The starting design is a nanobody against RsfS, the bacterial ribosomal silencing factor. The structures and binding outcomes here are all predictions, with no measurements behind them.

Target: MEPLELAKKVVEILDELKAENIVMLDVKGMTPMCDYFVIATIISPLQSQAIVDRLEQFGKQQKVPRNLEGGPSSKWILVDLGDVIVHLFGKEERLYYNLEELWKRKS

Starting design: QVQLQESGGGLVQAGGSLRLSCKASGIIAFLYTMTWYRQAPGKERELVALIKIDGSTDTVDSVKGRFTISRDNVQNTVYLEMNNLKPEDTAVYYCNAENEGMGLNYWGQGTQVTVSS

Predicted complex (target, then binder):
């Protein structure tokens, strides 16, 4: 699956599980680690676990990497799917770390 | 498995220079606050320099102007450039990766720096 298609499917999964303010960033060429960040706000550990479980199942089906950093109670959870890295944040932590501004393409 | 691998230590004369490297694997180093610590024999481990996720850096006063922390996101590596080395800089230097949001903290094994007079 092409990296953009993988990222779009991740966005669909997050939307189905009611993650808030889902943003996809094209980071191709800014780092060799992936092509896209997908960033979303989560509101509970239960939602986080459901999202992580679903993303791990999806990654297995697509035969891509499935590395998890952070636990269900963490305020920042990272799911590494290879070409796509998913960042799940609590609302305050998302504003504090501000990855969207750091990784936005600039002229 | 997460691994922080320090290298570049060794024996150097006072006034000399070294560049330490901390190569990260199993994590994306620019998503962590990366810190160099050092520990001399019989002393507490002390912070030397750090680089935050946003790329901002800080160094302790005792090495300010002599040591510079930097990172290479392509190589997933953090550097400590040490200039005008003094015998009091003799220590084991450790790389640390911390992300408070994820609740994660990792340490390297350390690299020896010995500065002779």
């Amino acid at each position: 699956m092409e990296p953009l298609e993988l990222a779009k499917k991740v966005v669909e999964i997050l939307d189905e599980l009611k993650a808030e303010n889902i943003v996809m960033l094209d980071v191709k060429g800014m780092t060799p680690m992936c092509d896209y960040f997908v960033i979303a706000t989560i509101i509970s550990p239960l939602q986080s676990q459901a999202i992580v479980d679903r993303l791990e199942q999806f990654g297995k089906q697509q035969k891509v990497p499935r590395n998890l950093e952070g636990g269900p109670s963490s305020k920042w959870i990272l799911v590494d799917l290879g070409d796509v890295i998913v960042h799940l944040f609590g609302k305050e932590e998302r504003l504090y770390y501000n990855l969207e501004e750091l990784w936005k393409r600039k002229s | 498995q997460v691994q922080l691998q320090e290298s570049g230590g060794g024996l150097v004369q006072a006034g000399g220079s070294l560049r330490l490297s901390c190569k990260a694997s199993g994590i994306i180093a620019f998503l962590y606050t990366m810190t160099w610590y050092r520990q001399a024999p019989g002393k507490e481990r002390e912070l030397v320099a750090l680089i935050k996720i946003d790329g901002s850096t800080d160094t302790v006063d005792s090495v300010k102007g002599r040591f510079t922390i930097s990172r290479d996101n392509v190589q997933n590596t953090v550097y400590l450039e040490m200039n005008n080395l003094k015998p009091e800089d003799t220590a084991v230097y450790y790389c640390n990766a911390e992300n408070e949001g994820m609740g994660l903290n990792y340490w390297g094994q350390g690299t020896q720096v010995t500065v002779s007079s």

Residues are numbered sequentially along each chain, without an antibody numbering scheme. The binder sits on a largely hydrophobic surface of strands and neighboring helices and loops. In CDR1, I28 lies against target M33 and I85, F30 against T31 and W103, and L31 against W76, H87 and L99, while Y32 hydrogen-bonds to E69. In CDR2, I53 meets target W76 and Y97, and D54 meets L102. CDR3 lays N99 and M102 on target W76 and L104 on E69, and its G101 forms backbone hydrogen bonds with target K75 and W76.

## Design 1: position 104

With L to A at position 104 in place, the binder is predicted to outbind the starting design. This CDR3 leucine rests on target E69, which alanine only grazes. The glutamate trades its hydrogen bond with binder Y32 for one with Y106, and binder M102 loses a backbone bond to target S74. Removing a greasy group from beside a charge may account for the gain. This becomes the working design.

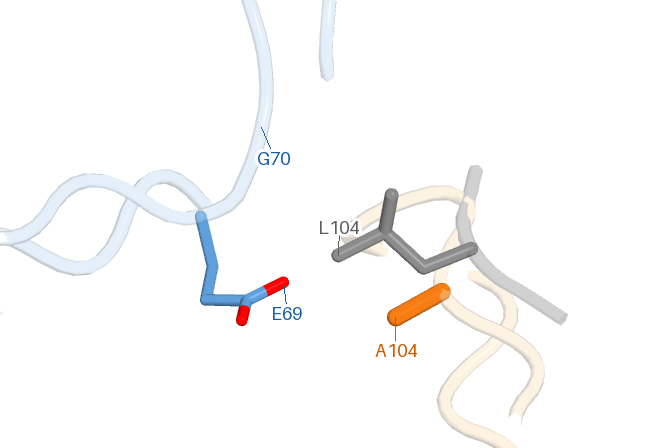
L to A at position 104 near target E69 and G70, with the old side chain gray, the new one orange and target residues blue. Only one of the repeated predictions is pictured each time, with dashes for its possible hydrogen bonds; the text counts only contacts that most of the models share.

## Design 2: position 31

Applied to the working design, L to I at position 31 is predicted to be detrimental to binding. In CDR1, leucine reaches target W76, H87, L99 and W103, whereas isoleucine keeps only the tryptophans. Branching closer to the backbone probably fills this hydrophobic site less well, so leucine stays.

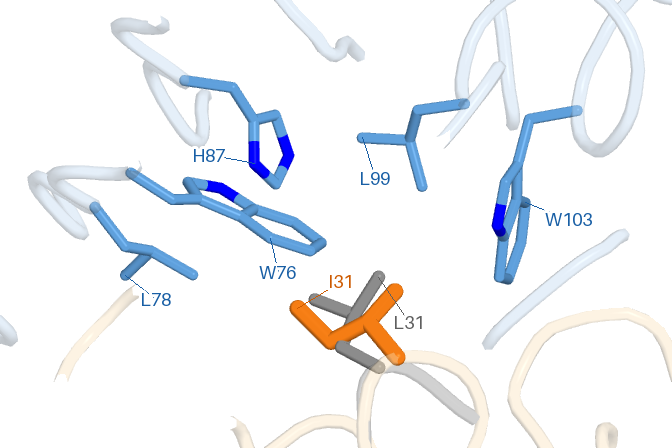
L to I at position 31, with target W76, H87, L99 and W103.

## Design 3: positions 30, 32 and 99

The binder is altered by F to Y at position 30, Y to K at position 32 and N to I at position 99. Its predicted grip loosens sharply. The original residues touch target W103, E69 (lightly) and W76, respectively. The variant cannot be placed reliably on the target, so there are no new contacts to interpret. The set is dropped.

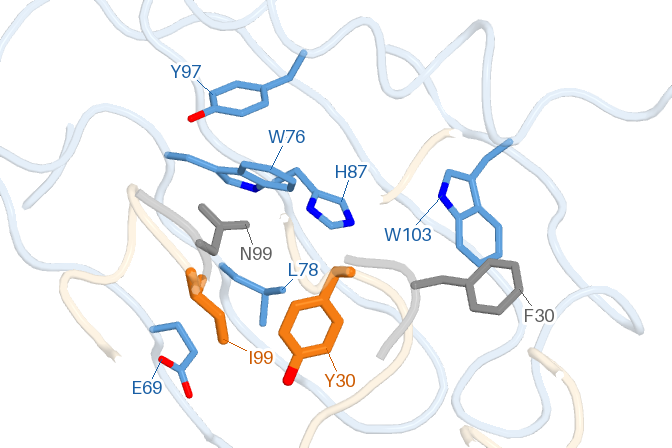
F to Y at position 30 and N to I at position 99, laid onto the earlier pose near target W76 and W103.

## Design 4: positions 28, 101 and 106

The variant with I to Y at position 28, G to F at position 101 and Y to R at position 106 shows a large loss in predicted affinity. Yet the new contacts look attractive. Binder Y28 hydrogen-bonds to target D80, R106 forms a salt bridge with E69, and F101 keeps its backbone bonds while lying against K75, E93, Y96 and Y97. Binder L31, however, comes off target W76. The bulky ring at 101 may displace the loops, but the three effects cannot be separated. None is kept.

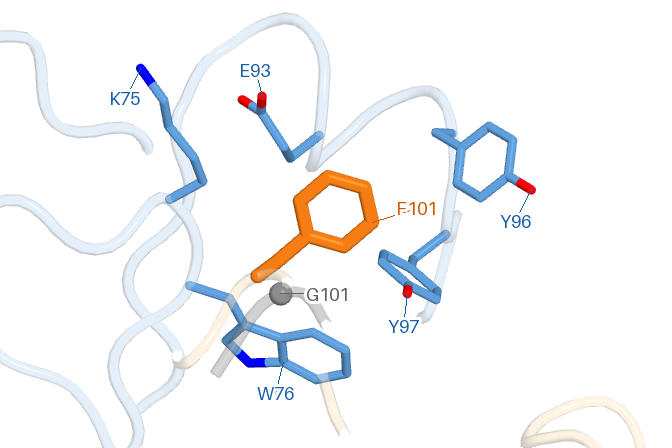
G to F at position 101, with target K75, W76, E93, Y96 and Y97.

## Design 5: position 53

With I to K at position 53, the modelled binder appears to fall far short of the working design. The CDR2 isoleucine touches both target W76 and Y97, and lysine retains only W76. A compact hydrophobic group likely suits these rings better than a flexible, charged one. Isoleucine remains.

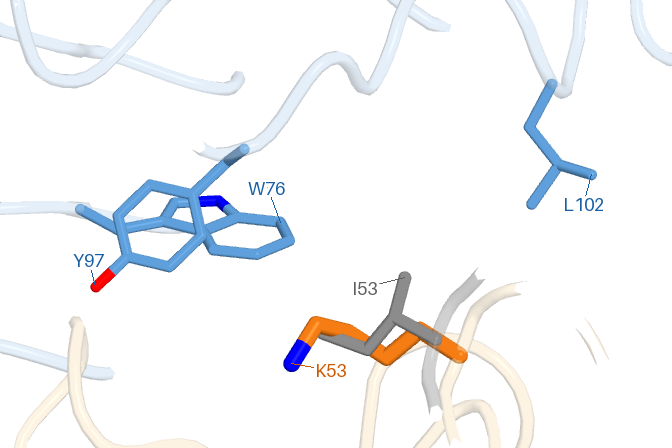
I to K at position 53, with target W76, Y97 and L102.

## Design 6: positions 31, 32 and 100

Together, L to P at position 31, Y to L at position 32 and E to Q at position 100 are predicted to be highly detrimental. No dependable pose emerges. Binder Y32 and E100 only brush the target in the working design, while L31 is well embedded. That makes proline, which also constrains the backbone, a plausible but unproven cause. All three are discarded.

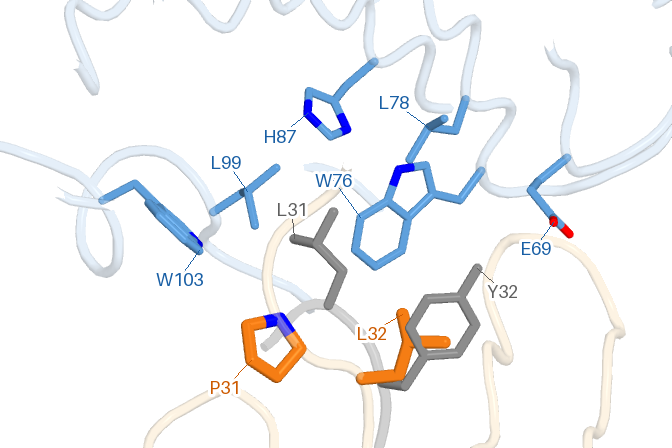
L to P at position 31 and Y to L at position 32, laid onto the earlier pose near target E69, W76 and H87.

## Design 7: positions 32, 53 and 104

The binder receives Y to D at position 32, I to V at position 53 and A to S at position 104. Its modelled grip is greatly weakened, and the pose shifts. Binder D32 now lies against target Y97, V53 moves to Y96, and S104 has no lasting contact. Binder L31 also leaves target W76 and H87. Repulsion between the new aspartate and target E69 could contribute, though this design cannot isolate it. The working design stands.

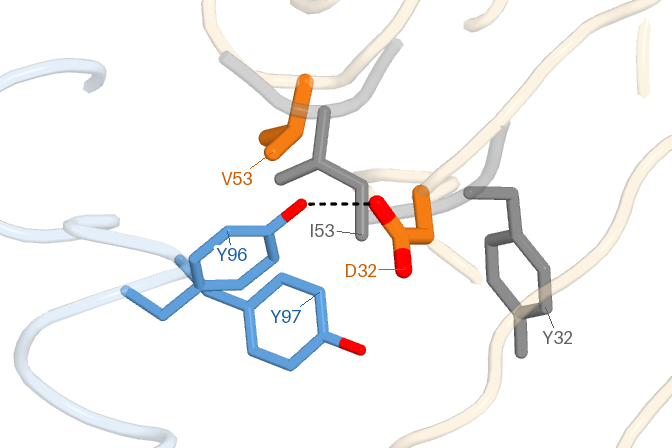
I to V at position 53 and Y to D at position 32 near target Y96 and Y97, with the old binder laid onto the new pose.

## Design 8: position 102

The variant with M to I at position 102 loses predicted affinity. This CDR3 methionine stretches across target E69, W76 and L78, while isoleucine misses L78. The longer, unbranched chain seems better able to cover these strand residues, and it is retained.

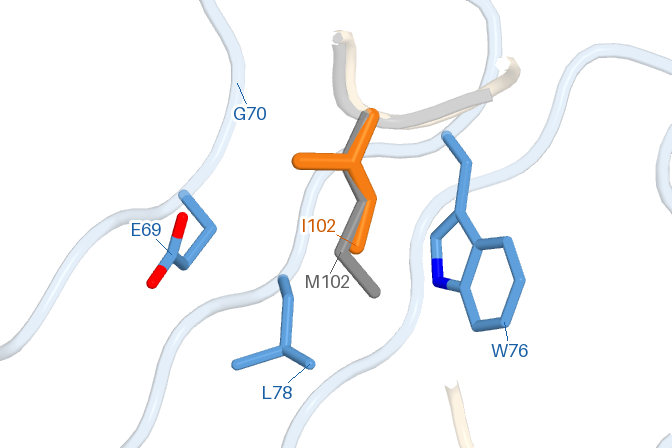
M to I at position 102, with target E69, W76 and L78.

## Design 9: position 99

With N to I at position 99 alone, the binder is expected to underperform the working design by a wide margin. Both side chains touch target W76, but binder G101 loses its backbone bonds to target K75 and W76, and binder L31 slips off W76. Asparagine may hold CDR3 in the shape those bonds require, so extra hydrophobicity is a poor trade. This replacement could also be enough to explain design 3. Asparagine stays.

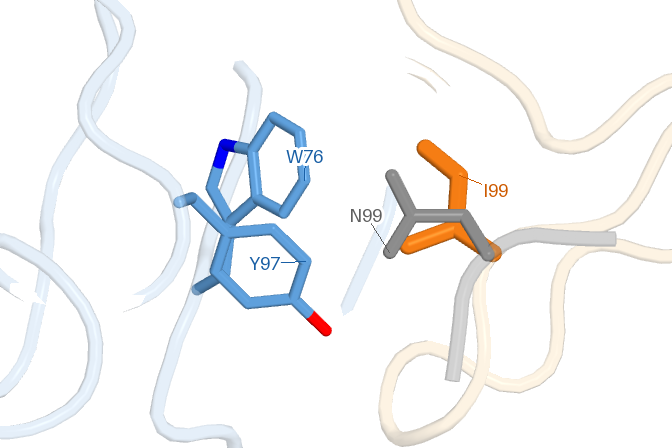
N to I at position 99, with target W76 and Y97.

## Design 10: position 31

Replacing L with F at position 31 is predicted to benefit binding. The ring keeps target W76 and H87 and exchanges L99 and W103 for F37 and L78, apparently settling well onto the hydrophobic strand surface. Nearby, binder I27 and the backbone of I28 engage target E69, while binder Y106 lets go of it. F31 joins the working design.

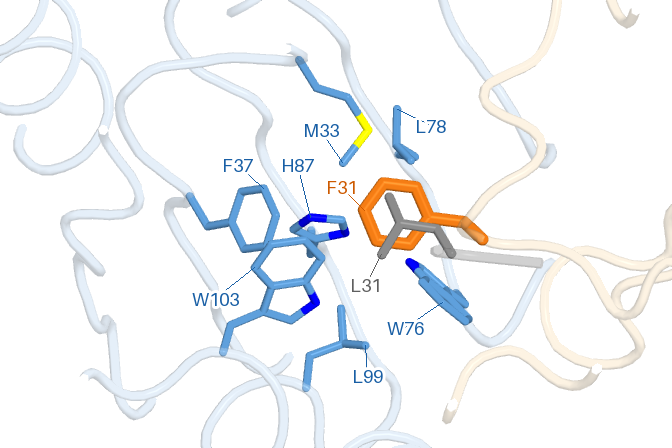
L to F at position 31, with target F37, W76, L78, H87, L99 and W103.

## Design 11: positions 28, 32 and 101

The binder takes I to Y at position 28, Y to H at position 32 and G to A at position 101. Its predicted grip tightens. Binder Y28 stays against target M33 and D80, reaches I85 and adds a hydrogen bond to D80. H32 hydrogen-bonds to target E69, as the tyrosine it replaces does. A101 preserves the backbone bonds to target K75 and W76 and nestles against them and Y97.

The credit cannot be divided, and all three are carried forward. Y28 also appears in design 4, so that loss probably stems from its companions or its surroundings there.

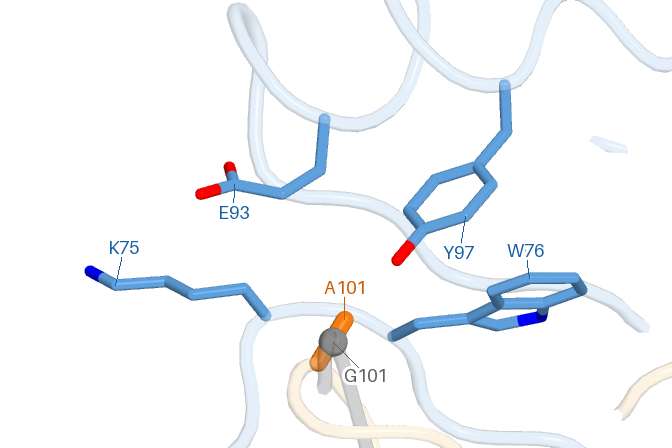
G to A at position 101, with target K75, W76, E93 and Y97.

## Design 12: position 30

The variant with F to M at position 30 shows essentially no change in predicted affinity. Methionine keeps the contact with target W103 and adds M33, which suggests that this CDR1 site does not need a ring. Phenylalanine is kept.

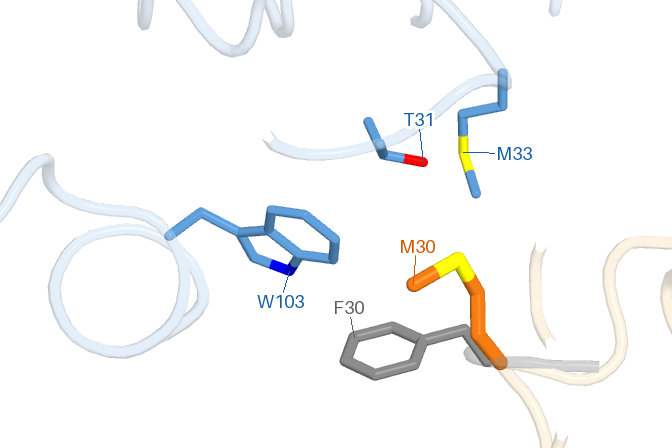
F to M at position 30, with target T31, M33 and W103.

## Design 13: position 31

With F to G at position 31, the binder is predicted to bind less well than the working design. Phenylalanine spans target M33, F37, W76, L78 and H87, whereas glycine only skims W76. Binder F30 picks up target F37, but seemingly cannot make up for the vacated space. F31 remains.

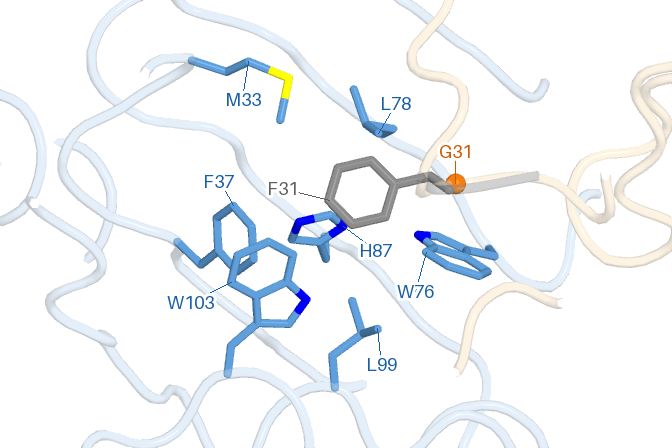
F to G at position 31, with target M33, F37, W76, L78 and H87.

## Design 14: positions 28, 31 and 104

In combination, Y to F at position 28, F to L at position 31 and A to L at position 104 are predicted to harm binding severely. Binder F28 lacks the hydroxyl that bonds to target D80, L31 falls short of M33 and F37, and L104 presses on E69 again. The last two undo earlier gains, so the loss cannot be assigned to the hydroxyl alone. The set is not adopted.

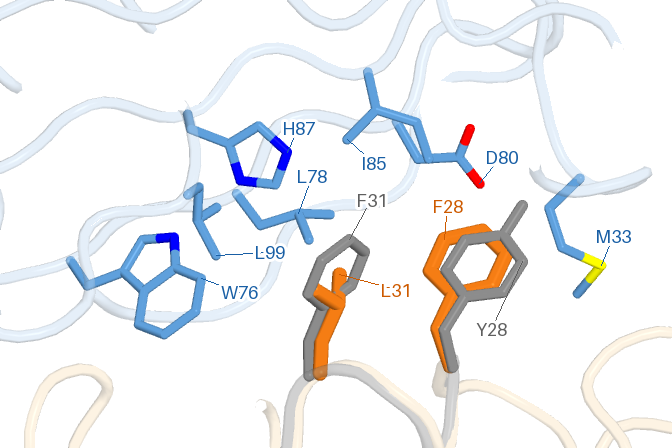
F to L at position 31 and Y to F at position 28, with target M33, W76, D80 and H87.

## Design 15: position 30

The binder is altered by F to W at position 30. Its computed grip stays about as it was. Either ring rests on target W103, and the larger one finds no further partner. F30 stays.

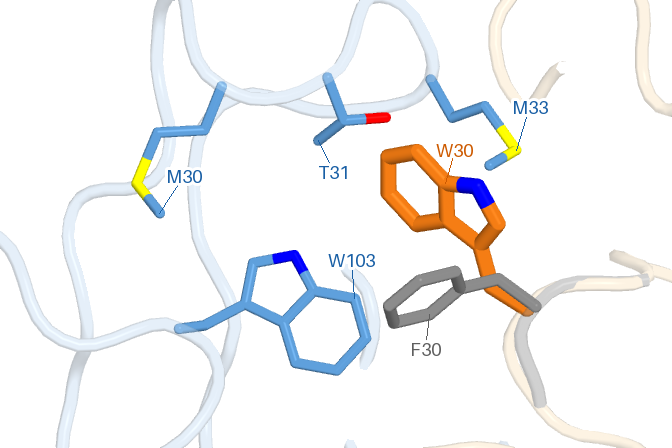
F to W at position 30, with target M30, T31, M33 and W103.

## Design 16: position 28

The variant with Y to P at position 28 drops in predicted affinity. Proline makes only glancing contact with target M33, E69 and L78, giving up I85 and the hydrogen bond to D80. Binder A101 also loses its packing against target K75. Tyrosine's reach and polar tip likely both help, and it is retained.

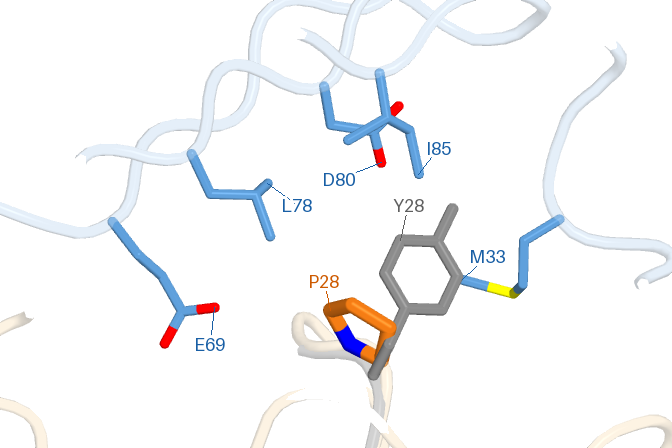
Y to P at position 28, with target M33, E69, L78, D80 and I85.

## Design 17: position 100

With E to G at position 100, the modelled binder appears to match the working design. Neither residue makes a persistent contact with the target, which fits a CDR3 side chain that contributes little. Glutamate is left in place.

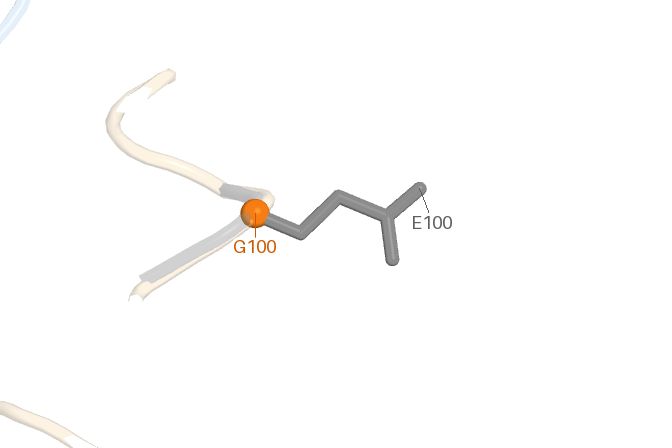
E to G at position 100, with no target residue close enough to be drawn.

## What the target favors

The best design overall is design 11, which carries Y28, F31, H32, A101 and A104. It is predicted to bind far better than the start, and its interface is modelled with confidence.

Final design: QVQLQESGGGLVQAGGSLRLSCKASGIYAFFHTMTWYRQAPGKERELVALIKIDGSTDTVDSVKGRFTISRDNVQNTVYLEMNNLKPEDTAVYYCNAENEAMGANYWGQGTQVTVSS

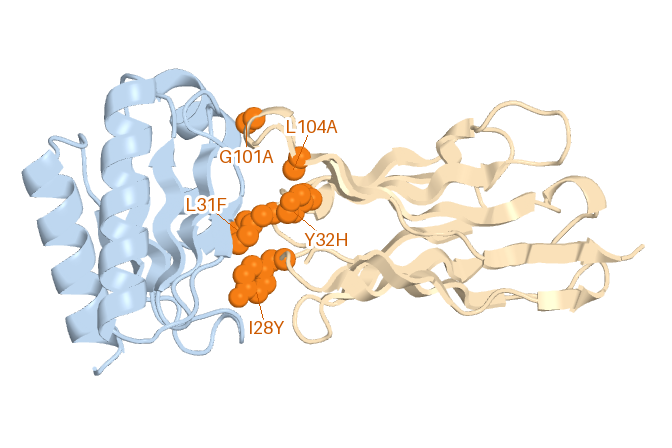
The final complex, with the target pale blue, the binder pale orange and side chains that differ from the start as orange spheres.

The predictions favor close hydrophobic coverage of target W76 and its neighbors. That means an aromatic ring at binder position 31, isoleucine at 53 between target W76 and Y97, and a long, flexible methionine at 102 reaching target L78. They also favor intact backbone bonds from position 101 to target K75 and W76, with asparagine at 99 apparently supporting them and a small residue at 101 itself.

At the acidic edge, the best design offers hydrogen-bonding side chains, Y28 to target D80 and H32 to target E69, although neither is introduced alone. Alanine is preferred over leucine at 104. Position 30 accepts several large hydrophobic residues, and position 100 tolerates losing its side chain.

The predictions argue against isoleucine or glycine at 31, proline at 28, lysine at 53 and isoleucine at 99 or 102. A bulky ring at 101 and an acid at 32 are suspect, but only on evidence from combined replacements.